The target was the DUF3883 domain-containing protein from Hyphomicrobiales.

Target sequence: MPLREQGVVDAIEAWLNADGFSEINAIKAGARGYDIAAKRDDTGERWLIEAKGGAYSDADTSNDAWSRTGAAFLMTAGWRFQENIPGERVAIGIPSSRWFNVHIDRIKPALKYLGISVFQVNDDGSVAFTENRPRTD

Starting minibinder: LPKLRFKNPFELLNNVIDVYFEAAEADGDIDDEEVDGALGNFDNFFGEYLDAGKISQEQYDELMAKVRRRFAER

A model of the two together, with the target as the first chain:
């Protein structure tokens, strides 16, 4: 069973604290907008992260992972195209599970093109971070 | 995408659709349940813009029609 969203958020927050980010703000259930905001200290860039997790009622299923990954993609692509969003960098956070990984890989070319980074959170809380930089031209 | 930032929300959402289907074409067939899930995601996504007054009902309808057409053409 993939990590629930709160577990994904908690693991990313811990990773950010350990990896040179500050001003970390994780927004919990009922909030609108991004799930995590942070500043990368070495660049000063602000990061906005949309996290998704597995549904309580699901075993690790392809259709649930598809729906949740797709929702995160639409949200982050929308942010990436907006002029007035308070952040230069955008990322998706997901559980590192069989079907979430299959579906994130399906959209990998679009993520690279748009410069949307990915956090993949393992069951033990460890994080694999894939940085995609937005094009400047 | 020649343009990376958009002031116009309708134009922005049209470009999101285009990028979405570029990725889908790269990854092969999706089944009817996956289409239904994606339509739900687009409905919710465009609905947020409609509820915020950023697009009109007519624009919302056009965006959803475009998504349905793109899935039908696959």
């Amino acid at each position: 069973m993939p990590l629930r969203e709160q577990g994904v958020v908690d693991a990313i927050e811990a990773w950010l604290n350990a990896d040179g980010f500050s001003e970390i703000n994780a927004i919990k259930a009922g909030a609108r907008g991004y799930d995590i905001a942070a500043k990368r200290d070495d660049t000063g860039e602000r990061w906005l992260i949309e996290a998704k997790g597995g549904a309580y009622s699901d075993a690790d299923t392809s259709n649930d992972a598809w729906s949740r990954t797709g929702a995160a993609f639409l949200m982050t692509a929308g942010w990436r195209f907006q002029e007035n969003i308070p952040g230069e960098r955008v990322a998706i956070g997901i559980p590192s599970s069989r079907w979430f990984n299959v579906h994130i890989d399906r959209i990998k070319p679009a993520l690279k093109y748009l410069g949307i980074s990915v956090f993949q959170v393992n069951d033990d809380g460890s994080v694999a971070f894939t940085e995609n930089r937005p094009r400047t031209d | 995408l020649p343009k990376l930032r958009f002031k116009n929300p309708f134009e922005l959402l049209n470009n999101v659709i285009d990028v979405y289907f570029e990725a889908a074409e790269a990854d092969g067939d999706i089944d009817d349940e996956e289409v239904d899930g994606a339509l739900g995601n687009f409905d919710n996504f465009f609905g947020e813009y409609l509820d915020a007054g950023k697009i009109s009902q007519e624009q919302y309808d056009e965006l959803m029609a475009k998504v349905r057409r793109r899935f039908a053409e696959r």

Every structure and binding outcome described here was computed, and none was measured in an assay.

We begin with p.Arg5Tyr. The binder's Arg5, in a loop, hydrogen-bonded to the backbone of target Arg80 and Gln82 and rested against Glu83. If tested, this variant was expected to come out far behind the starting design. Tyrosine kept only the Glu83 contact, so those hydrogen bonds probably outweighed any repulsion between the two arginines.

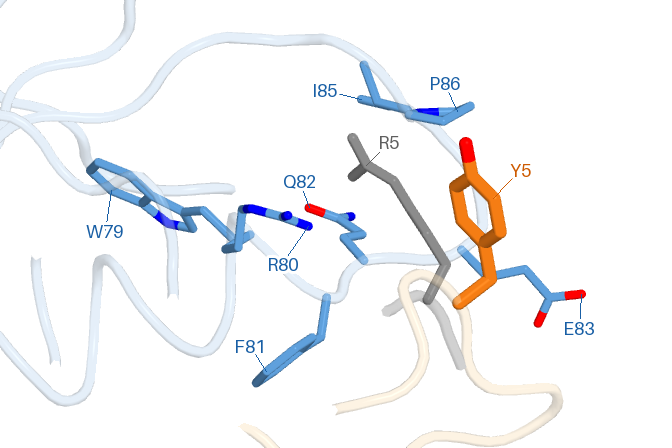
Here p.Arg5Tyr lies beside target Arg80, Gln82 and Glu83, with the old side chain gray, the new one orange and target residues blue. The close-ups each come from a single predicted structure, whose polar contacts are dashed; the description keeps to bonds found in a majority of the models.

Next came p.Phe42Met, in the binder's second helix, where phenylalanine lay against target Leu74. In this variant, the predicted interaction was greatly weakened. No reliable placement emerged, though flexible methionine may have been a poor substitute for a broad, rigid ring.

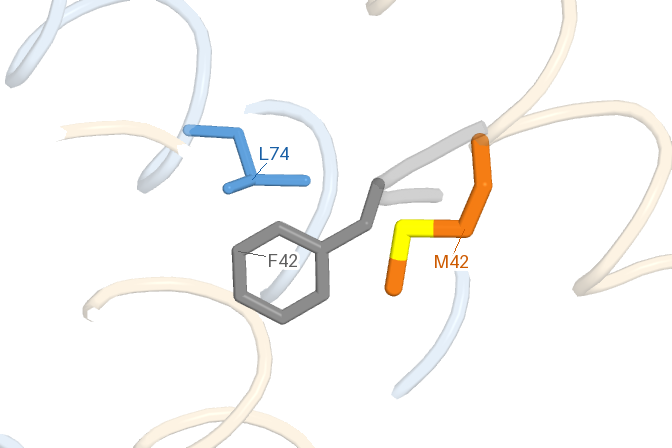
This view shows p.Phe42Met with target Leu74.

With p.Ala23Lys we examined the first helix, where alanine touched target Ala110. Predicted binding was greatly enhanced, and this became the running best. Lysine kept that contact and also reached target Tyr113, probably because its long hydrocarbon stem could lie along an aromatic ring.

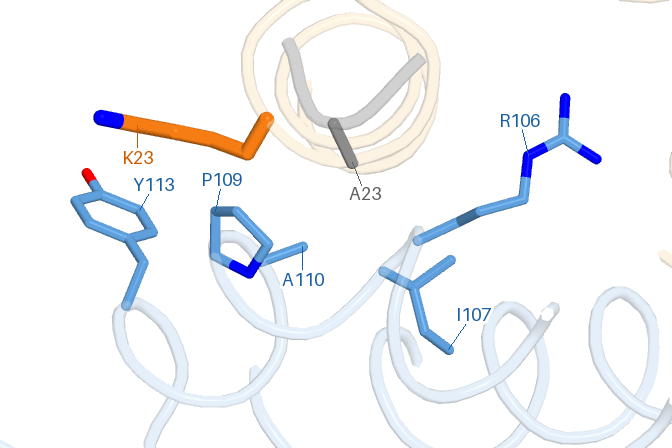
Target Ala110 and Tyr113 appear beside p.Ala23Lys.

On that background came p.Asn15Val, at a first-helix asparagine that leaned on target Phe81. Per the model, binding moved sharply downward. The binder could not be placed with confidence. Valine's branched shape, less suited to a helix, was one possible cause.

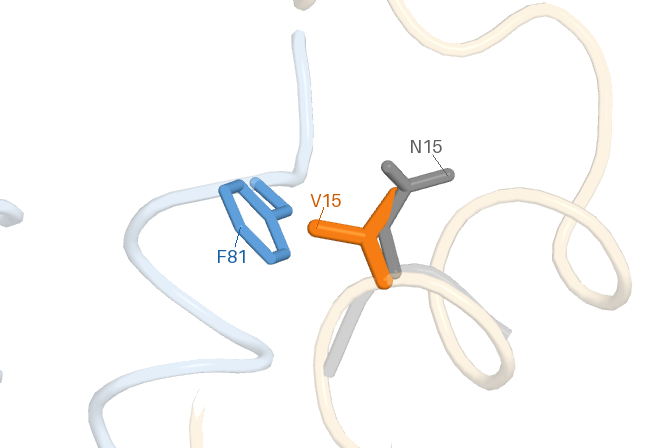
The p.Asn15Val variant is laid onto the earlier pose, near target Phe81.

The mutation p.Leu4His changed a loop leucine that touched target Phe81 and Tyr113 and made a backbone hydrogen bond to Arg80. If it went ahead, the running best was predicted to remain much the better binder. Histidine found no lasting contact, binder Arg5 lost both hydrogen bonds, and binder Leu1 left target Asp137. The polar ring may have unsettled the whole loop.

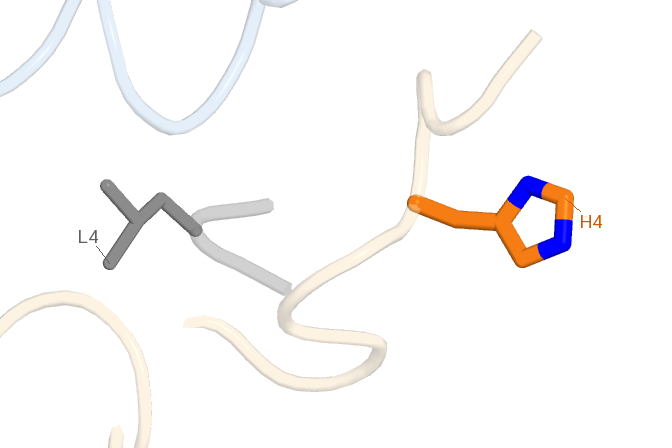
For p.Leu4His, the old binder is laid onto the new pose, with no target residue close enough to draw.

In p.Asp51Tyr, the original second-helix aspartate had no stable contact with the target. Applied to this binder, the mutation yielded a far looser predicted complex. Tyrosine found no steady partner either, yet the pose shifted. Binder Glu34 gained a backbone hydrogen bond to target Asn63, while binder Arg5 and Phe6 lost their bonds to target Gln82 and Phe81, respectively. Local contacts did not explain the shift.

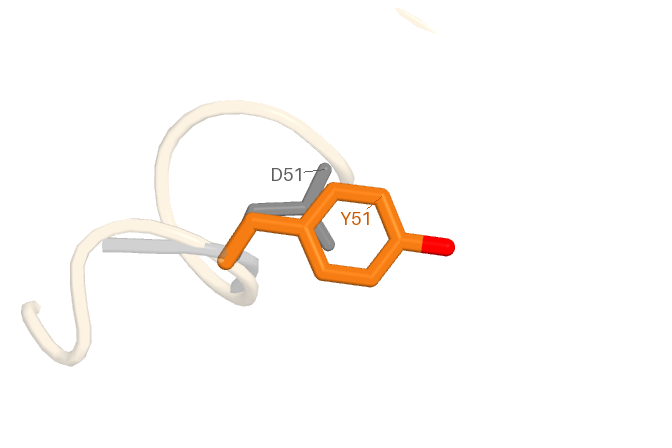
For p.Asp51Tyr, the old binder is overlaid on the new pose, with no target residue in drawing range.

We returned to the loop with p.Arg5Glu, replacing the arginine that bonded to the backbone of target Arg80 and Gln82. In a test, it was expected to fall far behind the running best. Its placement was uncertain. Glutamate cannot donate hydrogen bonds as arginine does, which, together with the tyrosine result, suggested a need for arginine's reach and multiple donors.

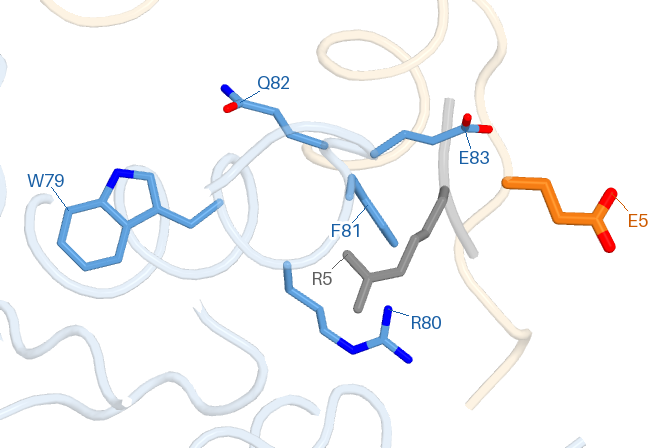
The p.Arg5Glu variant is laid onto the earlier pose, beside target Trp79 through Glu83.

Then p.Val16Leu lengthened a first-helix side chain nestled against target Ala77 and Phe81. In this variant, the modelled interaction was much weaker. The binder adopted a different pose, with leucine against target Trp66 and Phe73. The original site probably had little room for the extra carbon.

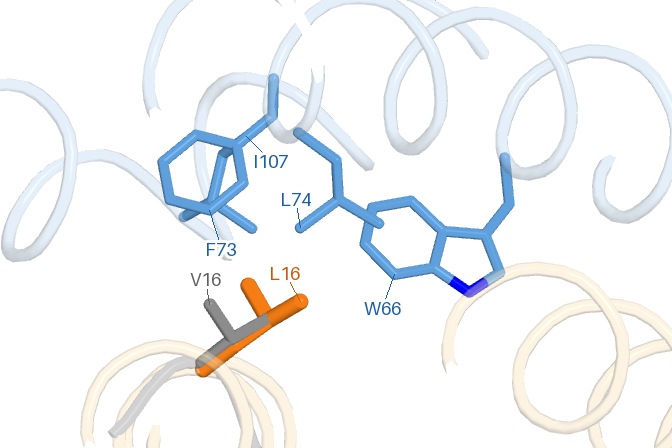
Target Trp66 and Phe73 accompany p.Val16Leu, with the old binder laid onto the new pose.

We next examined p.Asn41Met, where a second-helix asparagine hydrogen-bonded to the backbone of target Ser67 and touched Ala71. Computed binding was greatly diminished. There was no dependable pose to inspect, but losing the amide that made this bond was a plausible cause.

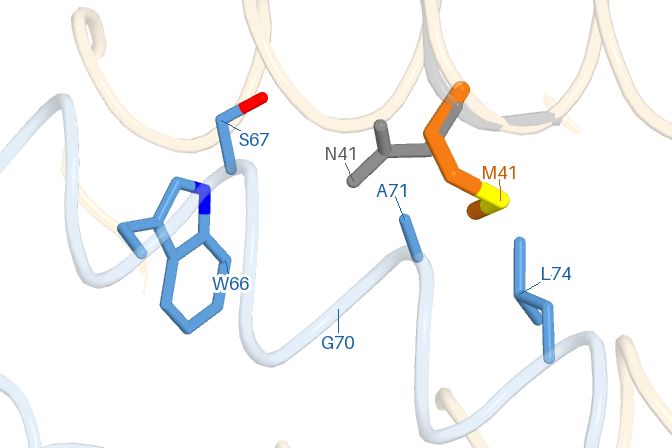
The p.Asn41Met variant is laid onto the earlier pose, near target Ser67 and Ala71.

One helical turn away, p.Gly37Ile replaced a glycine with no consistent target contact. Per the model, binding moved upward, and this variant, still carrying Lys23, became the running best. Isoleucine settled against target Asn63, Trp66 and Ser67. It likely filled an empty space, and replacing flexible glycine may also have steadied the helix.

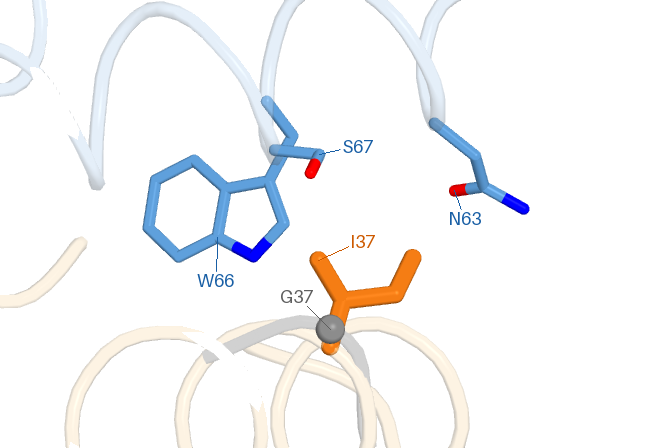
Target Asn63, Trp66 and Ser67 are drawn around p.Gly37Ile.

Near the binder's amino terminus, p.Pro2Asn replaced a loop proline that had no regular partner on the target. If it went ahead, the running best was predicted to be roughly matched. Asparagine formed a backbone-to-backbone hydrogen bond with target Arg135, and binder Arg5 gained contact with target Phe81. A bond between two chain ends may have been too mobile to add much, and the mutation was not kept.

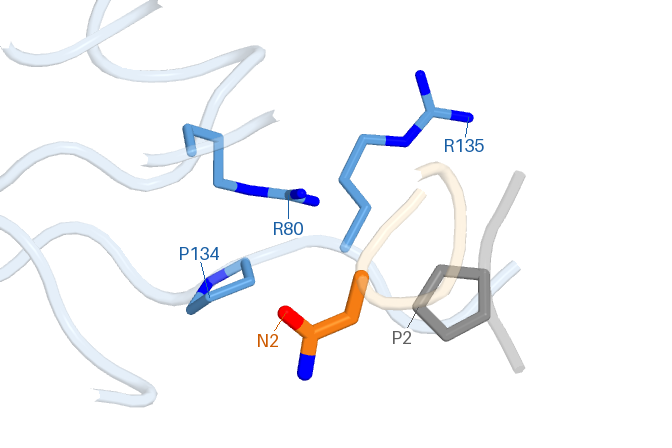
Target Arg80, Pro134 and Arg135 accompany p.Pro2Asn, with the old binder laid onto the new pose.

With p.Phe42Leu, we revisited the ring resting on target Leu74. Applied to this binder, the mutation yielded much looser predicted binding. No trustworthy pose emerged. As with methionine, hydrophobic character alone seemed insufficient.

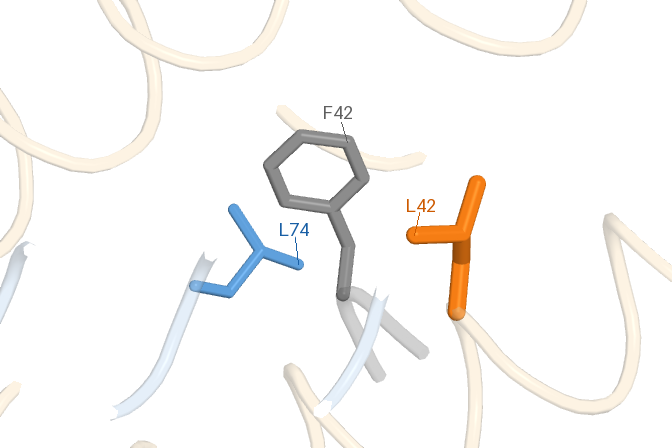
This close-up shows p.Phe42Leu and target Leu74.

In the first helix, p.Tyr20Arg replaced a tyrosine lying against target Phe73. If tested, it was expected to trail the running best by a wide margin. The complex was left uncertain, but trading an aromatic ring for a charge beside a nonpolar patch was probably costly.

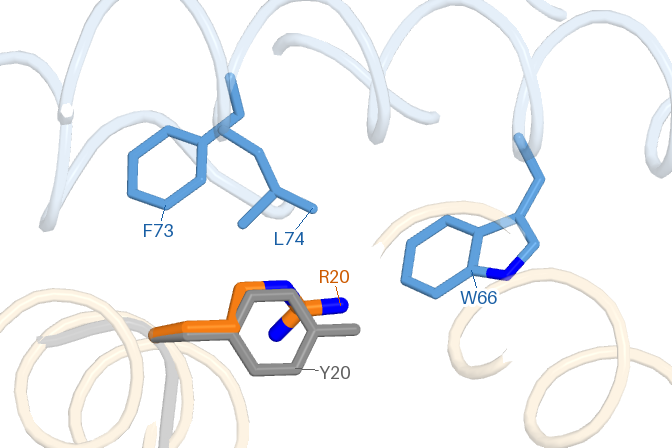
The p.Tyr20Arg variant is laid onto the earlier pose, near target Trp66, Phe73 and Leu74.

The mutation p.Glu48Asp shortened a second-helix glutamate that only grazed target Met75. In this variant, the predicted interaction was essentially preserved. Aspartate made no persistent contact, suggesting that the original one contributed little. The running best kept its glutamate.

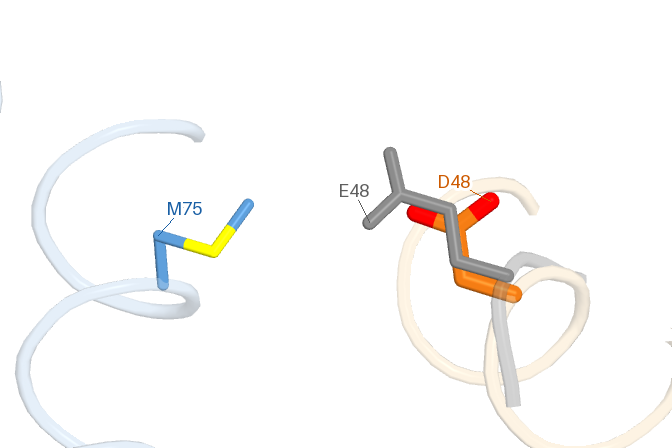
Target Met75 is shown with p.Glu48Asp.

We then examined p.Asn41Glu, again at the asparagine that met target Ala71 and the backbone of Ser67. Modelled binding was sharply diminished. Glutamate touched and hydrogen-bonded to Ser67 but left Ala71, and the binder's distant Arg5 lost both hydrogen bonds. Taken with methionine, this suggested that the site suited a short, neutral amide.

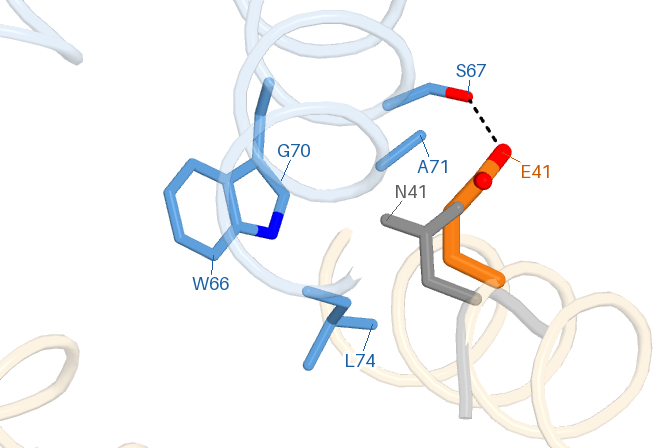
Here p.Asn41Glu appears with target Ser67, Gly70 and Ala71.

Another variant, p.Phe42Val, put a small branched side chain in place of the ring against target Leu74. Per the model, binding moved steeply downward. Valine still touched Leu74 and binder Tyr20 gained contact with target Trp66, but binder Arg5 lost its hydrogen bonds. The three substitutions suggested that phenylalanine's bulk and shape helped to seat the wider interface.

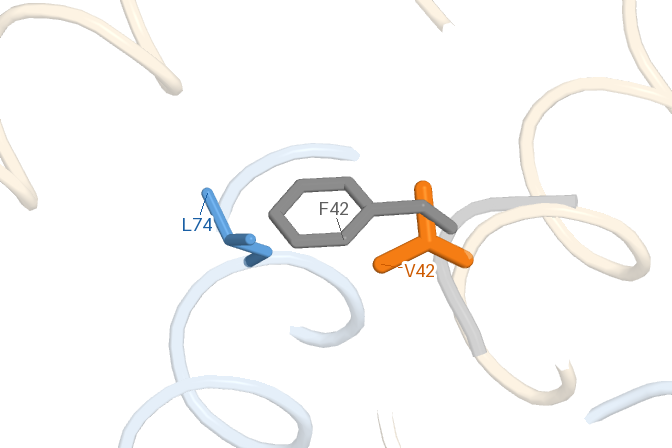
Target Leu74 accompanies p.Phe42Val, with the old binder laid onto the new pose.

With p.Leu4Ala, we returned to the loop leucine, now resting against target Arg80 and Phe81. If it went ahead, the variant was expected to about equal the running best. Alanine only brushed those residues, while binder Arg5 gained packing against target Gln82. Leucine's bulk thus seemed dispensable, and histidine's earlier penalty may have come from its own shape or polarity. The mutation was not carried forward.

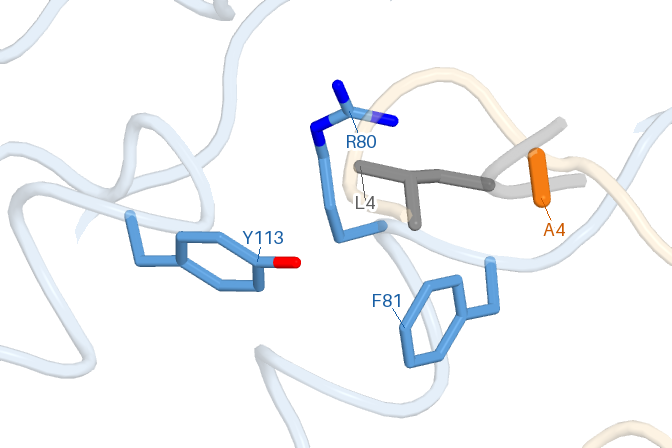
Target Arg80, Phe81 and Tyr113 are drawn near p.Leu4Ala.

The best design overall was p.Ala23Lys+p.Gly37Ile, predicted to bind far better than the start, with a confidently modelled interface.

Its sequence was: LPKLRFKNPFELLNNVIDVYFEKAEADGDIDDEEVDIALGNFDNFFGEYLDAGKISQEQYDELMAKVRRRFAER

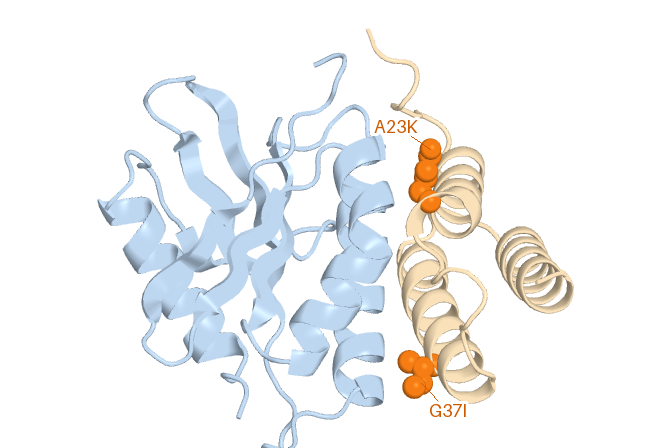
The whole final complex shows the target in pale blue, the binder in pale orange and the changed side chains, Lys23 and Ile37, as orange spheres.

So what did this target want from a binder? The predictions favored a closely fitted, largely hydrophobic center: binder Val16 against target Ala77 and Phe81, aromatic Tyr20 against target Phe73, and Phe42 against target Leu74. They also favored longer side chains at two positions that began small, with Lys23 reaching target Tyr113 and Ile37 covering target Asn63, Trp66 and Ser67.

Among the binder's polar residues, the predictions favored Arg5 and Asn41 as hydrogen-bond partners for the target's backbone, and Asn15 beside target Phe81. Binder Phe6 also bonded to the backbone of target Phe81, and binder Glu34 formed a salt bridge with target Arg106, though neither was varied.

Asparagine at binder position 2, alanine at 4 and aspartate at 48 made little predicted difference. The changes to avoid were removing the rings at 20 or 42, lengthening Val16, replacing those favored polar residues, and introducing histidine at 4 or tyrosine at 51, a position that mattered even without a steady contact with the target.